The target is a DUF3168 domain-containing protein: MTIQSEVRAPLATALAGVTASVYQSPPETIIAPACVIVSDSPYMESTLINGAVTKVKINFIISAVVAYNNNAGALDGLEQLCIQILGAMPAGYVVGVVERPTIMNVGTGSFLMSDISVSTYYTQENN

The starting binder is an antibody Fv: VH: QVQLQESGPGLVKPSETLSLTCTVSGFSVSKNYWHWVRQAPGKGLEWLGVIFSTGKTIYNTPFTSRLTISVDTSKNQFSLKLSSVTAADTAVYYCARADPTYFDHWGQGTLVTVSS VL: EIVLTQSPDFQSVTPKEKVTITCRASQSIYSNVHWYQQKPDQSPKLLIKHASTLLSGIPSRFSGSGSGTDFTLTINSLEAEDAATYYCQQGEELPFTFGQGTKLEIK

A model of the two together, with the target as the first chain:
């Protein structure tokens, strides 16, 4: 059992239902609209460790990203994507805050993005 | 407890549209991930597609031009339509729920035969 | 598309013996493999999720192992009721895919 198989891949599959490209890690090139799963800081927090069981809280940021062409539609598009992401979270996830929208410029293009804090728990038996 | 039940005609003529409905009880169809899987007689399982709570669908590549999956939240149902069927589409059709990468609930399956 | 290849396609087995079914993926799927049992005229039943996690209500004679590309379903002491077809399924990416199946019969 691995965090990729039990946490990241299921999250990416659940998010495949939003109207955006889903990335399990930051890609070299983002095609907007996009939903990017990023490790948060701290990434893991120990909650229970004993000889038989390791349990950690795993923290992610889901970055909602839309194209920004200096129009009011970009904010509405970002808001709709954020709502879709919140509604798509799998069972066992705790949703934190949606951060303020920010503008990111890459090359000749601009993006509008918001970070959404989410977390879940992962348990592995130590045998 | 969650239960899924397929319904629809068991016989469809070639070139026509196969149409099935899955009735969900014990859980809201507007949540989770709803799939169709089929099994030709004596053959293995073949994944057809999924519909998400947003209404977005993802179909297996061979079916992208012929397959439509839709949801009816008022009846707590989701549906399959497969157009231009041939004898190769004869199969048992299952509806299933994923969580989200494995299928934890399946319908009983319904045989659909494509024959003149 | 991720192809899953099961081995063997068919096996005739004596009761109380150990049975091993393998599933090989065309690329790494980490531990994102799930095993189903399908008895004649029945829908599939989930036995094992995430390579090794046994579902509630499944007999402890069933176990799963492996990671990466090579996975194994084991039945440690076969019972007559275990005669069925077994499928592996990958959940790493859409489209989900199944192995071709392994049919077990009792000698």
């Amino acid at each position: 059992m691995t965090i990729q198989s039990e946490v990241r891949a299921p999250l990416a599959t659940a998010l495949a239902g939003v109207t955006a490209s889903v990335y399990q890690s930051p890609p070299e090139t983002i095609i907007a609209p996009a939903c990017v799963i990023v490790s948060d800081s701290p990434y893991m927090e120990s909650t229970l460790i004993n000889g038989a069981v390791t349990k950690v809280k795993i923290n992610f940021i889901i970055s909602a990203v839309v194209a920004y062409n200096n129009n009011a539609g970009a904010l509405d598009g970002l808001e709709q994507l954020c709502i879709q992401i919140l509604g798509a979270m799998p069972a066992g996830y705790v949703v934190g805050v949606v951060e303020r929208p920010t503008i990111m410029n890459v090359g000749t293009g601009s993006f509008l993005m918001s970070d959404i804090s989410v977390s879940t728990y992962y348990t592995q038996e130590n045998n | 407890q969650v239960q899924l039940q397929e319904s629809g005609p068991g016989l469809v003529k070639p070139s026509e549209t196969l149409s099935l409905t899955c009735t969900v009880s014990g859980f809201s169809v507007s949540k989770n991930y709803w799939h169709w899987v089929r099994q030709a007689p004596g053959k293995g399982l073949e994944w057809l597609g999924v519909i998400f709570s947003t209404g977005k669908t993802i179909y297996n590549t061979p079916f992208t031009s012929r397959l439509t999956i839709s949801v009816d939240t008022s009846k707590n149902q989701f549906s399959l339509k497969l157009s231009s069927v041939t004898a190769a589409d004869t199969a048992v059709y299952y509806c299933a729920r994923a969580d989200p990468t494995y299928f934890d609930h399946w319908g009983q399956g319904t045989l659909v035969t494509v024959s003149s | 598309e991720i192809v899953l290849t099961q081995s063997p396609d068919f096996q005739s087995v004596t009761p109380k013996e150990k049975v091993t079914i393998t599933c090989r993926a065309s690329q790494s799927i980490y531990s994102n493999v799930h095993w189903y049992q399908q008895k004649p005229d029945q829908s599939p039943k989930l036995l094992i999720k995430h390579a090794s996690t046994l579902l509630s209500g499944i007999p402890s004679r069933f176990s799963g192992s492996g990671s990466g590309t090579d996975f194994t379903l084991t039945i440690n002491s076969l019972e007559a009721e275990d005669a069925a077809t077994y499928y592996c399924q990958q959940g790493e990416e859409l489209p989900f895919t199944f192995g071709q199946g392994t049919k077990l019969e009792i000698k």

Binder residues carry the prefix H: (heavy chain) or L: (light chain) and are numbered sequentially along each chain, not by an antibody scheme. Target residues have no prefix. The site follows the target's N-terminal helix, with the light chain at Q4, S5 and E6, CDR-H3 over P10 and T13, and CDR-H1 and CDR-H2 along A14 to V18. Structures and outcomes are computed, not measured, with each mutant's effect inferred from how a structure prediction model scores its interface. Each mutant is built on and compared with the template, the best design up to that point.

In L:V33L/L:E92D, the original valine has no stable target contact, while the glutamate hydrogen-bonds to Q4. Predicted affinity falls. L:L33 likewise makes no stable contact, and L:D92 only grazes Q4 and A9. The shorter acid may reach Q4 less easily, although an indirect effect of the leucine cannot be excluded.

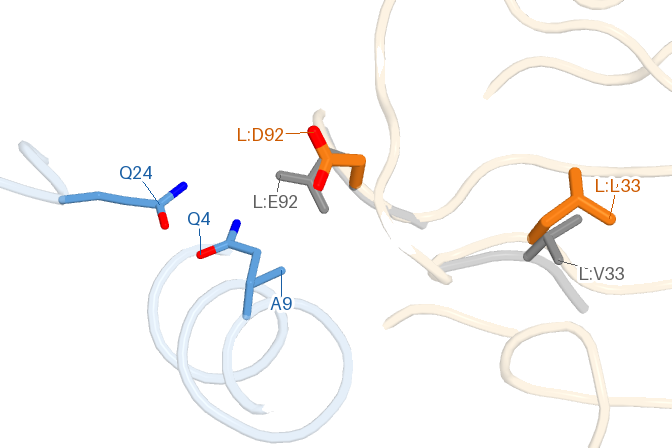
L:V33L/L:E92D near target Q4, A9 and Q24, with old side chains gray, new ones orange and target residues blue. Dashes in these pictures mark polar contacts in a single prediction; some don't hold up in repeat predictions, and the text doesn't count them.

H:F52L replaces a CDR-H2 ring that rests against A16 and G17. This edit is expected to reduce affinity sharply, and the mutant has no reliable bound structure. Alanine and glycine leave the helix backbone exposed, and a flat ring probably covers this shallow surface better than a smaller, branched leucine.

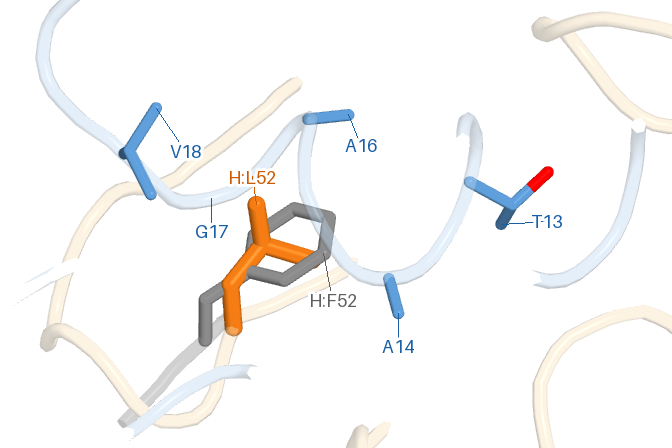
H:F52L overlaid on the template's pose, beside target A14, A16 and G17.

L:E92D/L:F96W alters the hydrogen-bond partner of Q4 and a phenylalanine that just brushes T13. The mutant is inferior by the score. Here L:D92 keeps the bond to Q4, and L:W96 lies against T13. T13 also gains contact with H:P100 and loses it with H:T101, while L:S31 bonds to the M1 backbone. These contacts do not readily explain the decline.

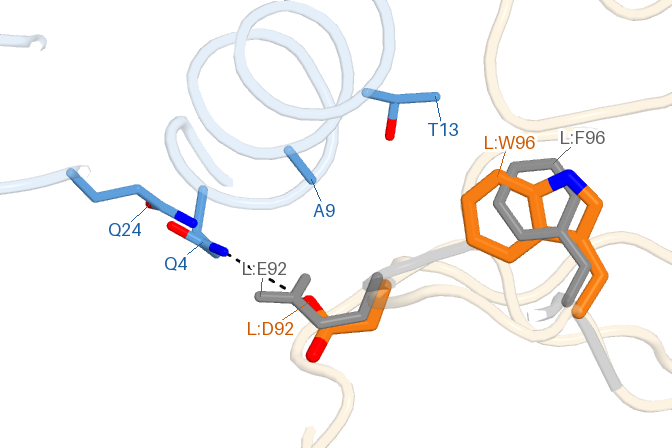
L:E92D/L:F96W with target Q4, A9, T13 and Q24.

In H:I58L/H:T101Y, the isoleucine makes marginal contact with A16, and the threonine sits against P10 and T13. Predicted affinity drops steeply, and the binder cannot be placed with confidence. Tyrosine may be too bulky for the space between CDR-H3 and the helix, but its effect is not separated from that of H:I58L.

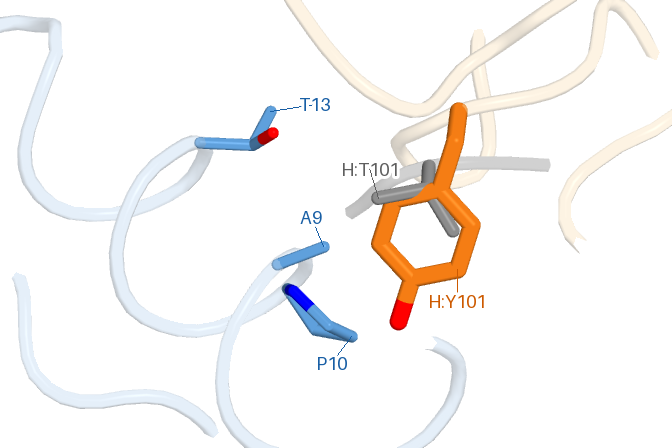
H:T101Y with target A9, P10 and T13.

H:T101L/L:E92D changes the same threonine at P10 and T13, along with the glutamate bonded to Q4. By the score, this pair is far inferior, and its binding geometry is uncertain. The other L:E92D mutants suffer less, which suggests that H:101 tolerates larger side chains poorly, although no single edit tests this.

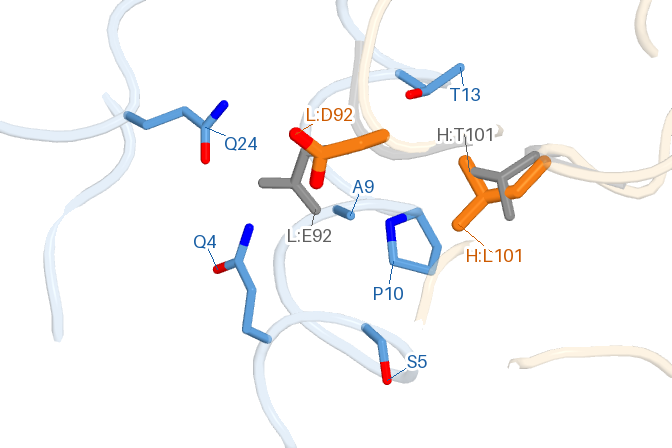
H:T101L/L:E92D with target Q4, P10 and T13.

L:H50Y exchanges a CDR-L2 histidine in contact with E6. Predicted affinity rises, and the mutant becomes the template. L:Y50 lies against both S5 and E6, so the gain plausibly comes from a larger ring covering more of the start of the helix.

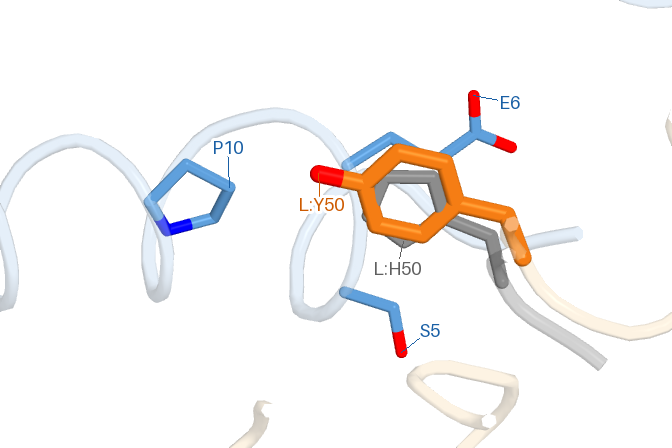
L:H50Y with target S5, E6 and P10.

L:S31R/L:N32D changes two CDR-L1 residues whose backbones hydrogen-bond to S5. The serine also touches M1, while the asparagine rests on S5 and bonds to its backbone. The edits are expected to reduce affinity greatly, and no dependable complex emerges. Aspartate lacks asparagine's side-chain hydrogen-bond donor, and arginine may crowd the target's N-terminus. Either could be responsible.

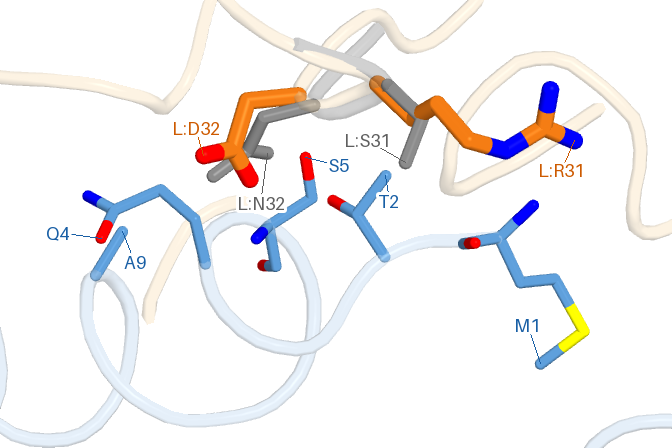
L:S31R/L:N32D with target M1, T2, Q4 and S5.

In H:T54L/H:P100I, the threonine bonds to the G17 backbone and contacts G17 and Q84, while the proline touches P10. The mutant is superior by the score, and both edits are carried forward. H:L54 gives up G17 but retains Q84, and H:I100 spans P10, T13, A14 and P90. Broader burial of this largely nonpolar patch is a likely reason, though neither edit is tested alone.

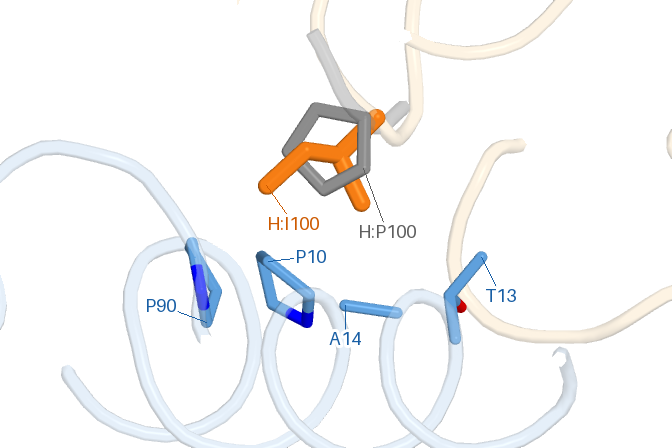
H:P100I with target P10, T13, A14 and P90.

L:Y50R/L:L94F replaces the tyrosine over S5 and E6 and a CDR-L3 leucine that contacts T13 in this template. A large fall in predicted affinity follows. L:R50 forms a salt bridge with E6, L:F94 reaches T13 and A16, and H:K56 and H:T101 gain contact with A16 and T13, respectively. However, S5 loses its contact with L:50, a hydrogen bond from L:S31, and both packing and a hydrogen bond from L:N32. The new charge pair apparently cannot offset the looser hold on S5, although the phenylalanine may share the blame.

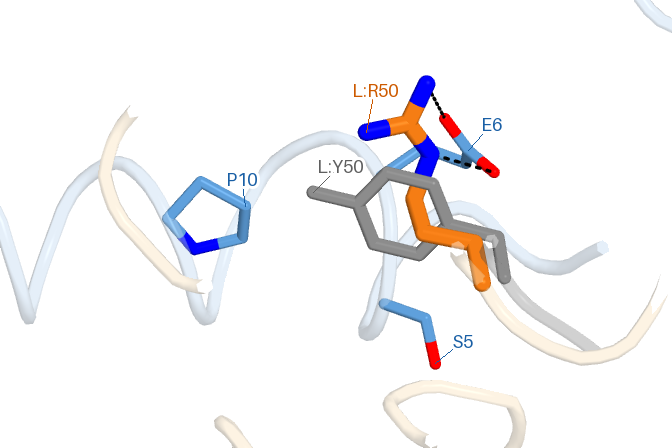
L:Y50R with target S5, E6 and P10.

L:Y50H restores the starting histidine in place of the tyrosine at S5 and E6. Predicted affinity falls, so the template keeps L:Y50. The histidine again touches only E6, which supports the value of covering S5 in a second sequence background.

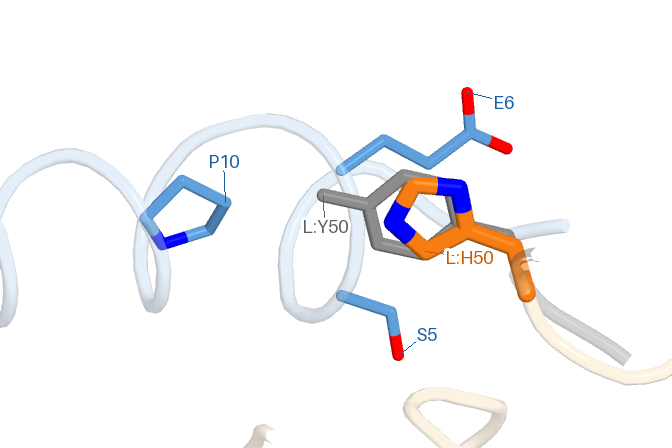
L:Y50H with target S5, E6 and P10.

H:Y33H/H:L54K alters a CDR-H1 tyrosine lying on A14 and the leucine next to Q84. The score places this mutant below the template. H:H33 has no persistent target contact, and H:K54 only skims G87. Both replacements are more polar and both lose packing, which probably accounts for the result.

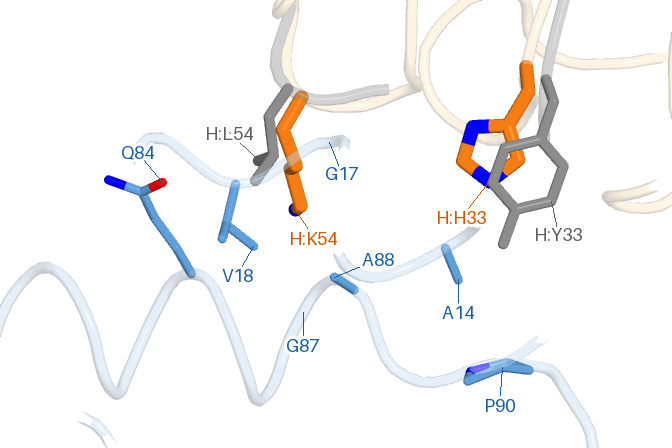
H:Y33H/H:L54K with target A14, Q84 and G87.

In H:S53P/L:S31E, the heavy-chain serine has no stable contact, whereas the light-chain serine touches M1 and hydrogen-bonds to S5 and the T2 backbone. The pair is expected to enhance affinity and joins the template. L:E31 rests against T2, hydrogen-bonds to T2 and S5, and keeps the bond from its own backbone to S5, while L:N32 loses packing and a hydrogen bond there. H:P53 has no stable contact either, but its neighbors gain some: H:F52 with A14, and H:L54 with G87 and A88. A carboxylate suits the hydroxyl groups and partial positive charge at the start of this helix, and proline may stiffen CDR-H2 in a useful shape. Their separate contributions are unresolved.

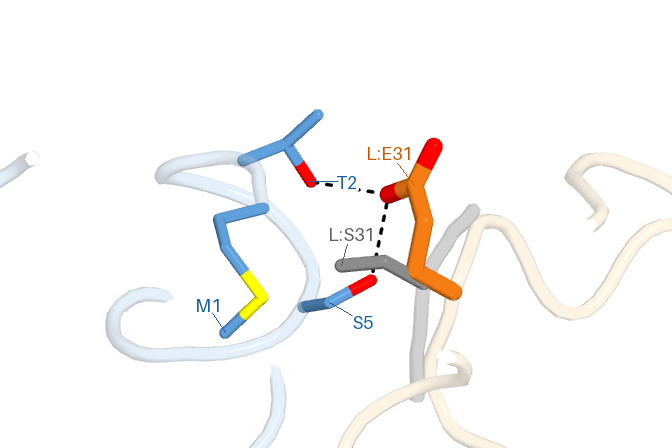
L:S31E with target M1, T2 and S5.

L:Y50N/L:F96S removes the ring covering S5 and E6 and the ring at the edge of T13. Predicted affinity declines. L:N50 contacts and hydrogen-bonds to E6 but misses S5, and L:S96 makes no lasting contact, although H:T101 regains T13. A polar interaction with E6 again seems a poor substitute for the tyrosine, but losing L:F96 could also matter.

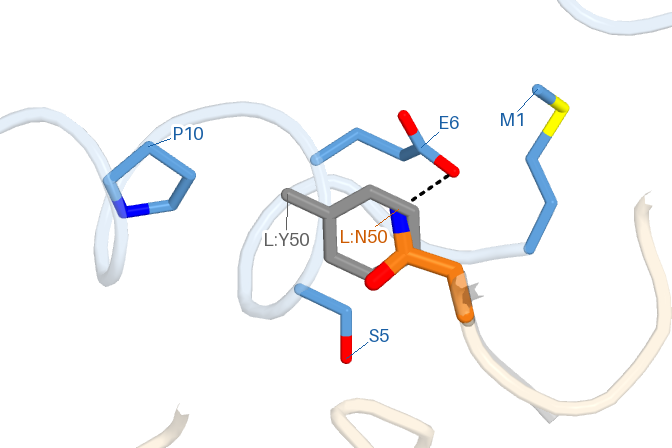
L:Y50N with target M1, S5, E6 and P10.

L:Y30T/L:N32Y changes a tyrosine lying against Q4 and an asparagine now only lightly touching S5 and A9. The mutant is markedly inferior by the score, and its placement is too uncertain to assign contacts. Threonine may leave Q4 uncovered, or the new tyrosine may not fit so close to the helix.

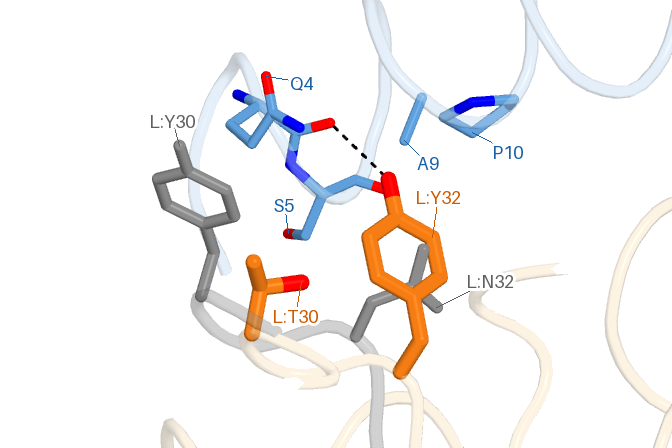
L:Y30T/L:N32Y with target Q4, S5, A9 and P10.

The best design carries H:S53P/H:T54L/H:P100I/L:S31E/L:H50Y, has a confidently predicted interface, and is far superior to the start by the score. Its sequence is: VH: QVQLQESGPGLVKPSETLSLTCTVSGFSVSKNYWHWVRQAPGKGLEWLGVIFPLGKTIYNTPFTSRLTISVDTSKNQFSLKLSSVTAADTAVYYCARADITYFDHWGQGTLVTVSS VL: EIVLTQSPDFQSVTPKEKVTITCRASQSIYENVHWYQQKPDQSPKLLIKYASTLLSGIPSRFSGSGSGTDFTLTINSLEAEDAATYYCQQGEELPFTFGQGTKLEIK

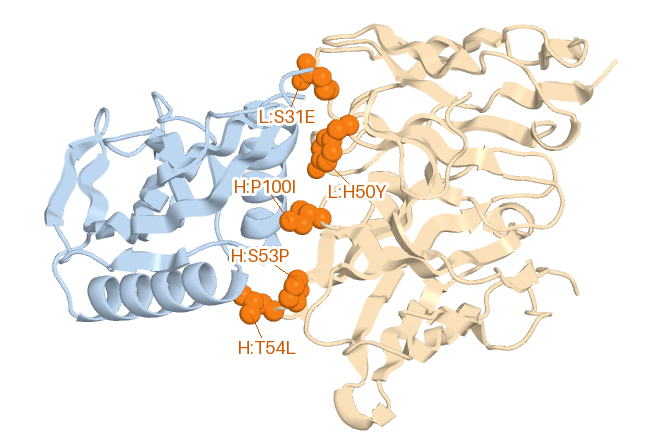
The final complex, with the target pale blue, the binder pale orange and the side chains that differ from the start as orange spheres.

The predictions favor a binder that meets the start of the N-terminal helix with hydrogen bonds and aromatic rings. Tyrosine at L:50, covering S5 and E6, is the best-supported choice. Around it, the preferred design has a glutamate at L:31 for T2 and S5, and L:Y30 and L:E92 for Q4.

Farther along the helix, the predictions favor mostly nonpolar packing: a branched aliphatic residue at H:100 for P10, T13 and P90, a compact threonine at H:101, and rings at H:33 and especially H:52 over A14, A16 and G17. Leucine at H:54 extends the interface to Q84, G87 and A88. H:K56 bonds to the backbone of A16 and V18, but no alternative is tested.

The predictions argue directly against leucine at H:52 and histidine at L:50. With less certainty, because the edits come in pairs, they also disfavor bulk at H:101, aspartate at L:92, aspartate or tyrosine at L:32, and trading coverage of S5 for a salt bridge or hydrogen bond to E6.